# Reading an antibody interface on a Paenibacillus receiver domain

An arginine near the end of a target helix is the landmark of this site: in the starting model it meets a glutamate, a tyrosine, a leucine and a stretch of antibody backbone. The target is the cyclic-phosphate processing Receiver domain-containing protein from Paenibacillus, and the binder is an antibody Fv. Every structure and every effect on binding described here is computed, not measured.

Target sequence: MINVYLDDFRPCPAGFVLAKNAEECILLLEGEQIGILSLDFDLGWGQPTGLHVVQAMVEKGLYPQEVFLHTSSPSGKMQMYQLLLRHAPEHVRLHNGPMAG

Starting design: VH: EVQLVQSGAEVKKPGASVKVSCKASGYDFTKYFTHWVRQAPGQGLEWIGGILPKRGLTKYRQKFQGRVTMTADTSTSTVYMELSSLRSEDTAVYYCAREELVPTSRGFTKIFDVWGQGTLVTVSS VL: DVQVTQSPSSLSASVGDRVTITCRSSQSLSDGDGVIPLSWYLHKPGKAPQLLIYEASTRASGVPDRFSGSGSGTDFTLTISSLQPEDFATYYCMQIRDLELTFGQGTKVEIK

Backbone model:
């Protein structure tokens, strides 16, 4: 079981696997059991956002045990959080914000 | 047909509580936020809070925190809003509304697409 | 908490007039994410509110094209190009950026 941090810019927290873009994060969801997934929204100009990862999670039925949202984008956070609230299984813990600290 | 049907008008004394019901039909209401919005006489629309029954998640506007409780009964597809310690300024028409997610060019936004008919609550001594 | 403020609070107009209502938010609602979390609602006494515009400028289904919305950042506008008898109502902007939703105070459009 691994923990994943999706961000194109920020340093990855200790003990986490970095995904720099949506494609990498989706491959990790497909290939690994994930404990904590922390998502950013904006992943660089012209790149699919963290919402693309959430859409893939819903489409494929692939979820971590726990999701945090560390984006500074209020609209991006709202979109990711609302889509997860609608579709994610009840056992998936969802947070409308970053990991504690 | 998607519908929200609310309970009838209520008259209450100051200090009492009121519990307004909102019965959903035509959809799985547990997957949708249901919001409550009120309008006092001569005032604008005011958001009170919302409930997502699937997760037992409630969110209340800070002004109402401690006085409002929203609950759901999945067996009757009904959402409830209970407002306690009533004051005359709580006299209003109370609406429930369904939040739907609608696609945009780069994601989703949310709208209130279905509304109940409104429930008049009058608080008078 | 994001606040939205409408202007004017009320106005008097005649059928056929162009009406413009503004909404100003305390914080930017649209910075680089491509979604503008602002909606406009119409409300008549004895009726439930009706959605007119979402994402600042997108007309809801069945809304006549005399209604248009515009704006980004902190400043938003609802325009009724030619006011009709059924358009005398109170209009509200609503921000939806957070889980806590905020209405503007409303703009009452009255017959002159």
């Amino acid at each position: 079981m691994i923990n994943v941090y999706l961000d194109d810019f920020r340093p990855c927290p200790a003990g986490f696997v970095l995904a720099k873009n949506a494609e990498e994060c989706i491959l990790l969801l497909e290939g690994e059991q994930i404990g904590i997934l922390s998502l950013d929204f904006d992943l660089g100009w012209g790149q699919p956002t963290g919402l693309h990862v959430v859409q893939a999670m819903v489409e494929k039925g692939l979820y971590p045990q726990e999701v945090f949202l560390h984006t500074s984008s209020p609209s991006g956070k709202m979109q990711m959080y609302q889509l997860l609230l609608r579709h994610a299984p009840e056992h998936v813990r969802l947070h409308n914000g970053p990991m504690a600290g | 047909e998607v519908q929200l049907v609310q309970s009838g008008a209520e008259v209450k004394k100051p200090g009492a509580s009121v519990k307004v019901s909102c019965k959903a039909s035509g959809y799985d209401f547990t997957k949708y936020f249901t919001h409550w919005v009120r309008q006092a006489p001569g005032q604008g629309l005011e958001w009170i809070g919302g409930i997502l029954p699937k997760r037992g998640l409630t969110k209340y506007r800070q002004k109402f925190q401690g006085r409002v409780t929203m609950t759901a009964d999945t067996s009757t597809s009904t959402v409830y809003m209970e407002l306690s310690s009533l004051r005359s300024e709580d006299t209003a028409v109370y609406y429930c509304a369904r939040e739907e997610l609608v696609p945009t060019s780069r994601g989703f936004t949310k709208i209130f697409d279905v509304w109940g008919q409104g429930t008049l609550v009058t608080v008078s001594s | 908490d994001v606040q939205v403020t409408q202007s004017p609070s009320s106005l008097s107009a005649s059928v056929g007039d162009r009406v413009t209502i503004t909404c100003r938010s305390s914080q930017s609602l649209s910075d680089g994410d491509g979604v503008i979390p602002l909606s406009w609602y119409l409300h008549k006494p004895g009726k439930a509110p009706q959605l007119l515009i979402y994402e600042a400028s997108t007309r809801a289904s069945g809304v006549p094209d005399r209604f248009s919305g515009s704006g980004s950042g902190t400043d938003f506008t609802l325009t009724i190009s030619s006011l009709q008898p059924e358009d005398f109502a109170t209009y509200y902007c609503m921000q939806i950026r957070d889980l806590e939703l905020t209405f503007g105070q409303g703009t009452k459009v009255e017959i002159k």

Antibody residues are marked HC (heavy chain) or LC (light chain), and unmarked residues belong to the target. Numbering runs sequentially along each chain and follows no antibody scheme. Each design is built on, and compared with, the best design so far.

## Heavy-chain loops around the helix

Q: What happens when the starting design receives HC p.Phe33Arg, in CDR-H1?

A: Predicted affinity decreases sharply, so the phenylalanine stays. Its ring rests against target Leu85, whereas the variant cannot be placed reliably on the target. A positive charge probably suits neither that nonpolar surface nor the neighbouring Arg86.

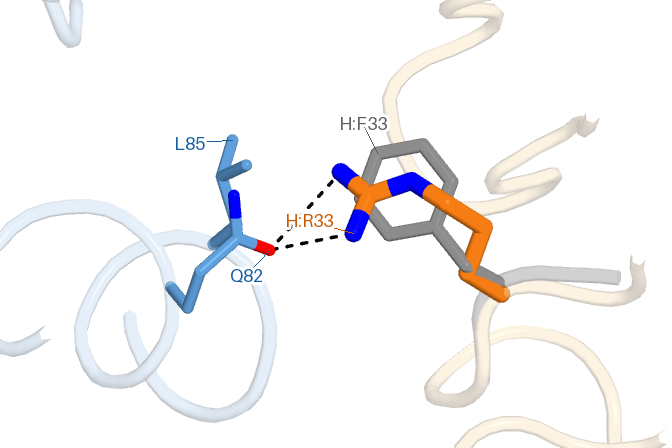
HC p.Phe33Arg beside Gln82 and Leu85, with the old side chain gray, the new one orange and target residues blue. Dashes in these pictures mark polar contacts in a single prediction; the text goes by what most predictions agree on, which may be fewer bonds.

Q: How does HC p.Arg55Thr, in CDR-H2, fare?

A: Predicted affinity decreases, and the substitution is dropped. HC Arg55 hydrogen-bonds to the backbone of Ala88, Pro89 and Val92 and lies against Leu94. Threonine touches Tyr81 instead, the pose shifts, and HC Lys54 loses its hydrogen bonds to the target backbone. Threonine seems too short to anchor the loop beyond the helix.

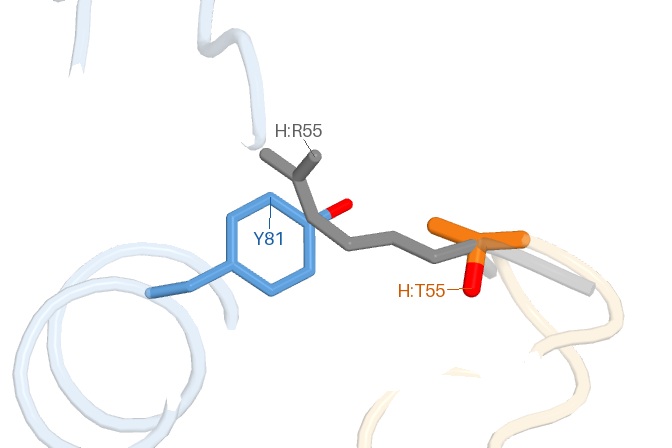
HC p.Arg55Thr near Tyr81, with the old binder superimposed on the new pose.

Q: What follows from pairing HC p.Lys54His with HC p.Gly107His?

A: Together they decrease predicted affinity, and neither is kept. HC Lys54 reaches the backbone of Arg86 and Ala88 and touches Glu90, while histidine bonds to the Leu85 backbone instead. In CDR-H3, HC His107 leans on Gln79, which glycine only grazed, but light-chain contacts with Pro74 and Tyr81 disappear. Either substitution could be responsible.

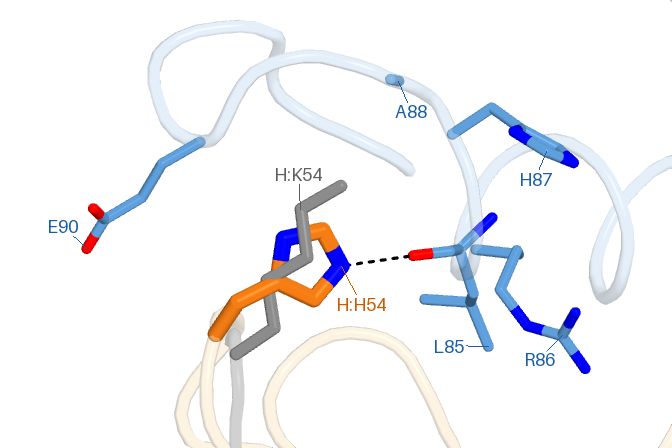
HC p.Lys54His with Leu85, Arg86, Ala88 and Glu90.

Q: What do HC p.Glu100Met and HC p.Phe108Leu do together in CDR-H3?

A: A large decrease in predicted affinity rules the pair out. HC Glu100 forms a salt bridge with Arg86, and HC Phe108 covers Leu83 while its backbone bonds to Gln79. The variant has no trustworthy pose. Losing the charge, the aromatic ring or both may explain the result.

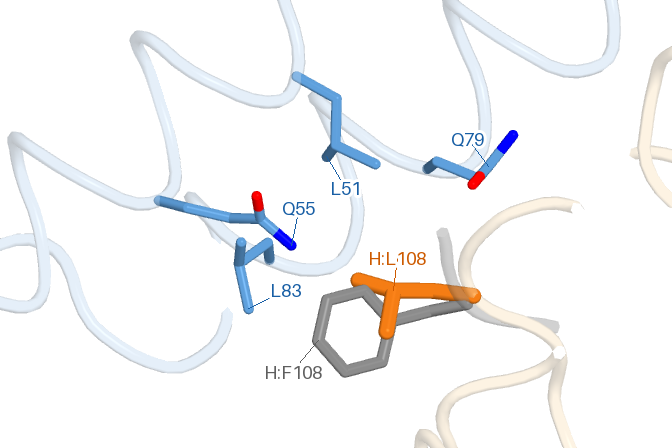
HC p.Phe108Leu among Leu51, Gln55, Gln79 and Leu83.

## Around Ser75 and Arg86

Q: What is the effect of HC p.Glu99Asp combined with LC p.Gly34Thr?

A: Predicted affinity increases, making this the best design so far. HC Glu99 hardly reached Gln82 and Arg86, whereas HC Asp99 bonds to Arg86 through its own backbone. In CDR-L1, glycine had no stable contact, but LC Thr34 touches Phe41 and hydrogen-bonds to Ser75, a natural fit for its methyl and hydroxyl groups. The LC Val35 backbone also gains a bond to Ser75, while LC Asp33 leaves Phe41. Both substitutions carry forward, their separate contributions unknown.

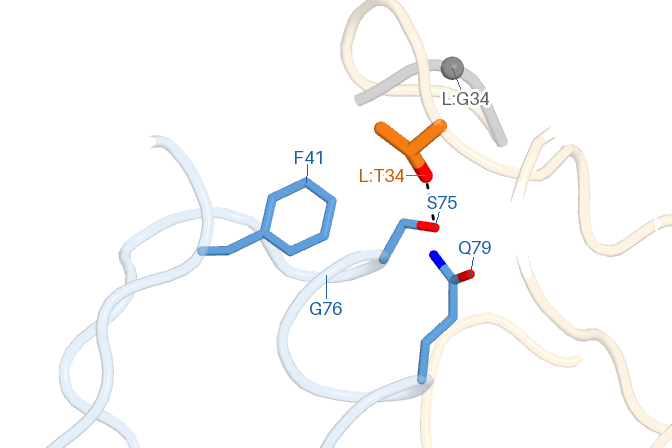
LC p.Gly34Thr beside Phe41, Ser75, Gly76 and Gln79.

Q: How does the interface respond to HC p.Lys31Phe plus HC p.Glu100Trp?

A: Predicted affinity decreases steeply, and both are discarded. Beforehand, the HC Lys31 backbone and the HC Glu100 carboxylate both hold Arg86; afterwards, no dependable pose emerges. Removing the acid is again a plausible cause, though it is not tested alone.

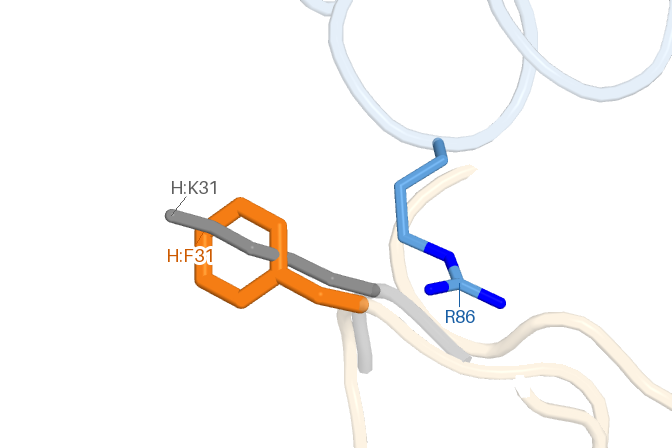
HC p.Lys31Phe next to Arg86.

Q: What comes of LC p.Val35Leu, in CDR-L1?

A: Predicted affinity is essentially unchanged, so valine remains. Valine contacts Gln79 and makes a backbone hydrogen bond to Ser75. Leucine touches both residues without that bond, and LC Asp31 bonds to Ser75 instead. The exchanges appear to balance.

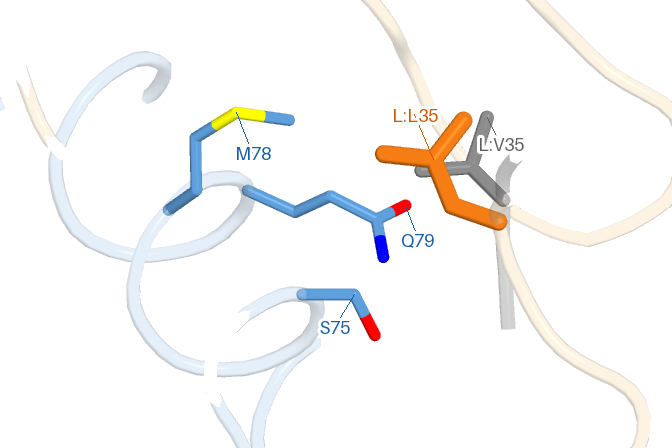
LC p.Val35Leu with Ser75, Met78 and Gln79.

Q: What does HC p.Lys31Trp do on its own?

A: It leaves predicted affinity about level and is not adopted. The hydrogen bond to Arg86 survives, as it comes from the antibody backbone, and tryptophan's added contact with Arg86 brings no evident gain. Tolerance of a large ring here suggests that HC p.Glu100Trp was the more damaging member of the earlier pair.

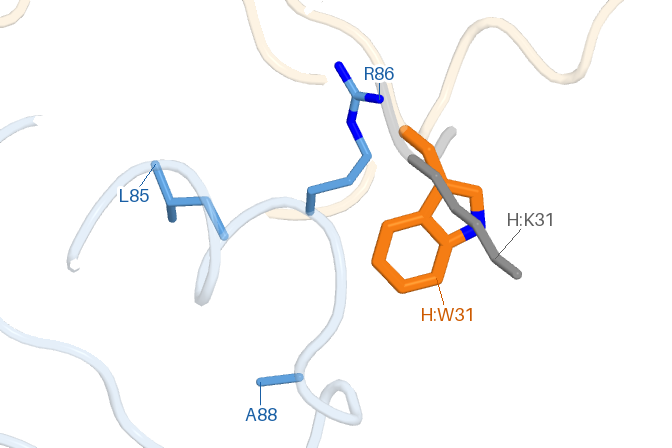
HC p.Lys31Trp beside Leu85, Arg86 and Ala88.

## The target loop from Ala88 to Asn96

Q: How does HC p.Arg55Gln compare with the best design so far?

A: Predicted affinity decreases greatly, and arginine is retained. Its bonds to the backbone of Ala88, Pro89 and Val92 give way to a different pose, in which glutamine bonds to Tyr81 and touches Asn96. Taken with the threonine result, this suggests that polarity is not enough: the loop seems to need arginine's reach and its broad hydrogen-donating tip.

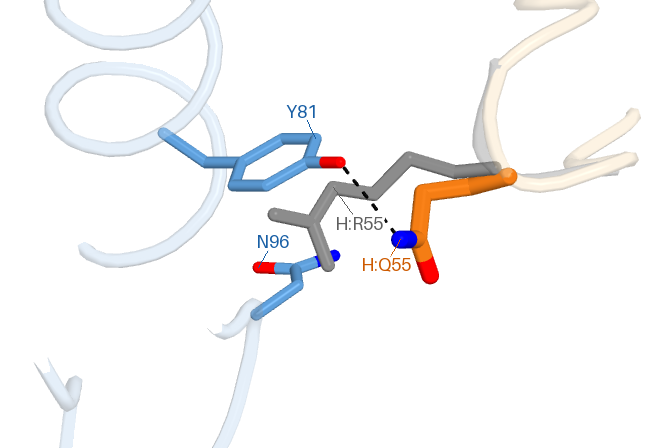
HC p.Arg55Gln near Tyr81 and Asn96, with the old binder overlaid on the new pose.

Q: And HC p.Lys54Arg, one position earlier?

A: Predicted affinity holds steady, and lysine stays. Arginine makes the same hydrogen bonds to the backbone of Arg86 and Ala88 and also touches Glu90. Either long, positive side chain seems suited to the exposed carbonyls at the end of a helix.

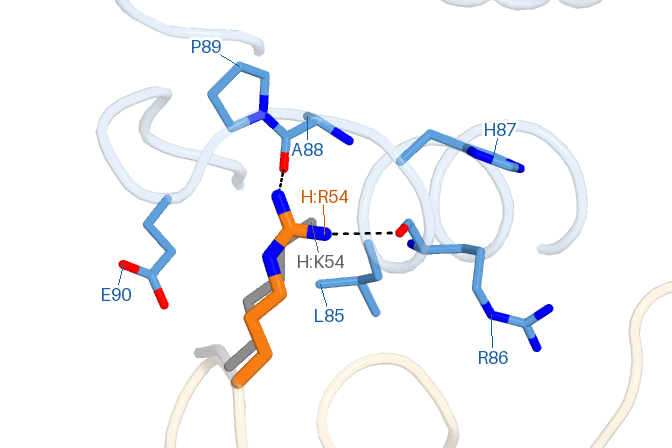
HC p.Lys54Arg with Arg86, Ala88 and Glu90.

## The helix face from Gln79 to Arg86

Q: What results from HC p.Phe108Tyr together with HC p.Lys110Asn?

A: The pair increases predicted affinity and joins the best design so far. HC Tyr108 keeps the contacts with Gln55, Gln79 and Leu83, reaches Leu51, and adds a hydrogen bond to Gln55. HC Asn110 hydrogen-bonds to Gln82, which lysine merely touched. Meanwhile, the Arg86 salt bridge passes from HC Glu100 to HC Asp99, and CDR-H1 loses contacts with that arginine. Giving the target's glutamines polar partners plausibly helps, but this design cannot divide the credit.

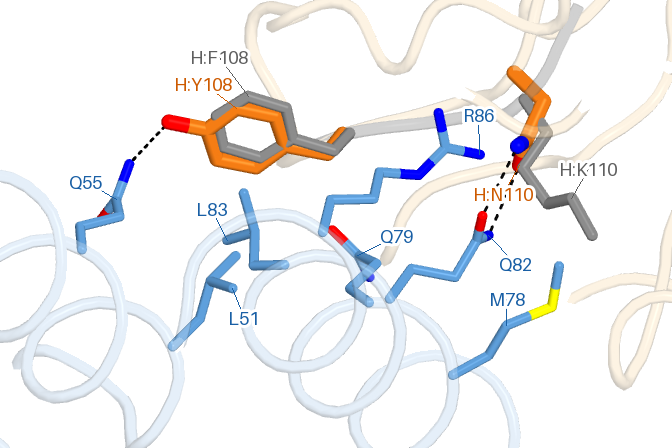
HC p.Phe108Tyr and HC p.Lys110Asn among Leu51, Gln55, Gln79, Gln82 and Leu83.

Q: What does HC p.Leu57Asn change in CDR-H2?

A: There is little change in predicted affinity, and leucine is kept. It sits against Leu85, whereas asparagine only brushes Leu85 and Tyr81. This particular nonpolar contact appears dispensable.

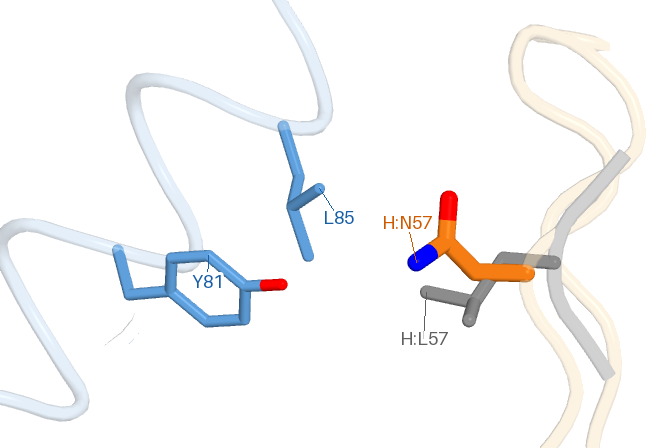
HC p.Leu57Asn beside Tyr81 and Leu85.

Q: How does HC p.Leu52Trp fare in the same loop?

A: It decreases predicted affinity and is set aside. Leucine contacts Leu85, while tryptophan spreads over both Leu85 and Arg86. HC Lys54 loses its bond to the Arg86 backbone, but the previous design lost that too without penalty. Crowding by the ring is possible, though the contacts do not settle the cause.

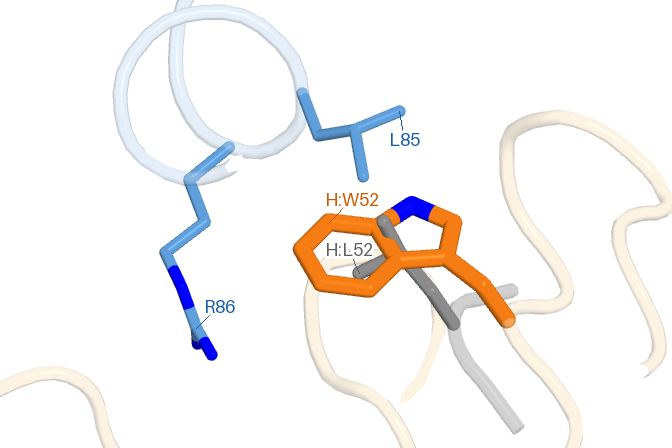
HC p.Leu52Trp against Leu85 and Arg86.

Q: What happens with HC p.Leu101Ile, in CDR-H3?

A: Predicted affinity increases, and isoleucine enters the best design so far. It keeps leucine's contacts with Gln82 and Arg86 but gives up Leu83. HC Lys31 and HC Tyr32 return to Arg86, and HC Glu100 takes back the salt bridge from HC Asp99. Branching nearer the backbone may favor this arrangement, enough to offset HC Phe33 leaving Leu85 and LC Thr34 losing its bond to Ser75.

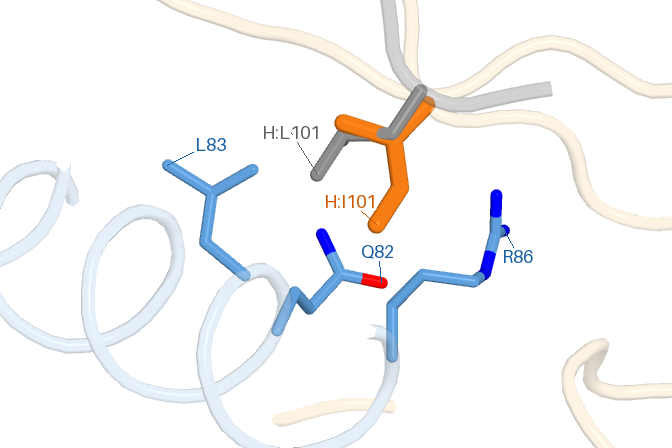
HC p.Leu101Ile with Gln82, Leu83 and Arg86.

Q: What is the effect of HC p.Tyr32Met, in CDR-H1?

A: Predicted affinity decreases, so tyrosine remains. Its ring lies against Arg86, which methionine scarcely reaches. The HC Lys31 backbone bond and the HC Glu100 salt bridge also vanish, suggesting that the ring helps position the arginine for its other partners.

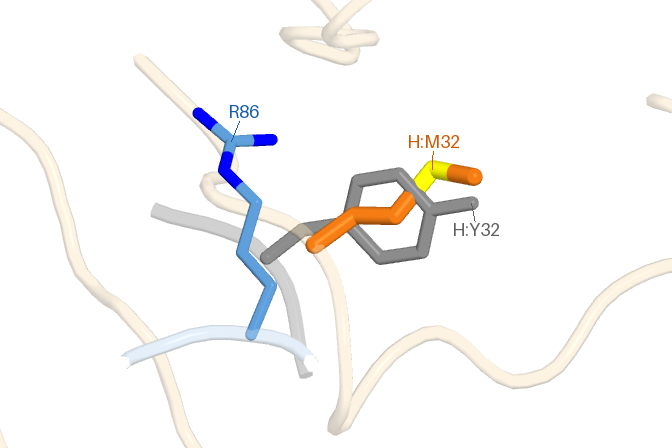
HC p.Tyr32Met next to Arg86.

Q: How do HC p.Ile101Glu and LC p.Leu99Lys perform together?

A: They cause a large decrease in predicted affinity, and neither is retained. HC Ile101 lies against Gln82 and Arg86, and LC Leu99, in CDR-L3, against Met78, Tyr81 and Gln82. The variant yields no reliable pose. Burying charges in these snug positions is probably costly, although the two effects cannot be separated.

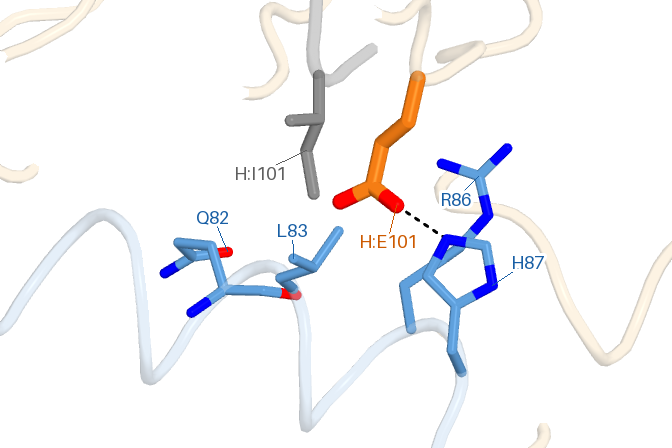
HC p.Ile101Glu among Gln82, Leu83, Arg86 and His87.

Q: What follows from HC p.Leu52Phe with HC p.Tyr108Phe?

A: Predicted affinity decreases, leaving the best design so far as it was. Like tryptophan, HC Phe52 extends from Leu85 onto Arg86. HC Phe108 keeps Gln79 and Leu83 but loses Leu51 and the bond to Gln55. CDR-H1 also releases Arg86, whose salt bridge moves to HC Asp99. The added bulk, the missing hydroxyl or both could be to blame.

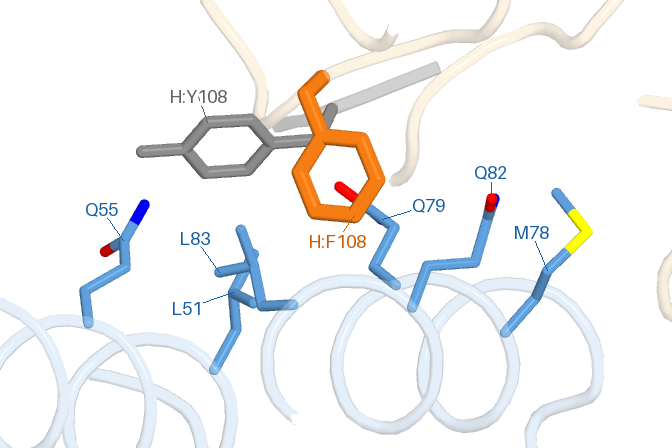
HC p.Tyr108Phe with Leu51, Gln55, Gln79, Gln82 and Leu83.

## The whole interface

The best design overall carries HC p.Glu99Asp, HC p.Leu101Ile, HC p.Phe108Tyr, HC p.Lys110Asn and LC p.Gly34Thr. Its predicted affinity is far above that of the start, and its interface is modelled with confidence.

Final design: VH: EVQLVQSGAEVKKPGASVKVSCKASGYDFTKYFTHWVRQAPGQGLEWIGGILPKRGLTKYRQKFQGRVTMTADTSTSTVYMELSSLRSEDTAVYYCARDEIVPTSRGYTNIFDVWGQGTLVTVSS VL: DVQVTQSPSSLSASVGDRVTITCRSSQSLSDGDTVIPLSWYLHKPGKAPQLLIYEASTRASGVPDRFSGSGSGTDFTLTISSLQPEDFATYYCMQIRDLELTFGQGTKVEIK

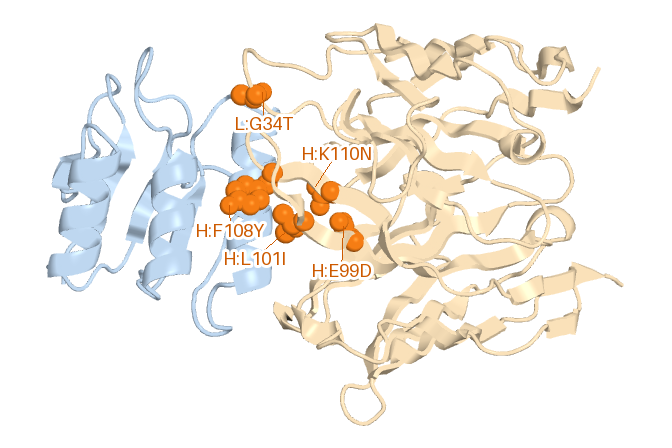
The final complex, with the target pale blue, the binder pale orange and side chains that differ from the start as orange spheres.

The predictions favor a binder that surrounds Arg86, with an aromatic ring at HC 32, acidic residues at HC 99 and HC 100, and isoleucine at HC 101. For the backbone beyond the helix, they favor arginine at HC 55 and either lysine or arginine at HC 54. Near Leu85, they prefer phenylalanine to arginine at HC 33 and leucine to an aromatic ring at HC 52.

On the evidence of paired substitutions, they also favor hydrogen-bonding partners for Gln55 and Gln82 (HC Tyr108 and HC Asn110), threonine at LC 34 near Phe41, and a nonpolar LC 99 against Met78 and Tyr81. HC 31, HC 57 and LC 35 tolerate the single substitutions tried. The changes to avoid, by these predictions, are shortening HC Arg55, taking the ring or the acid away from Arg86, enlarging HC 52, and putting charges in place of the nonpolar side chains that face the helix.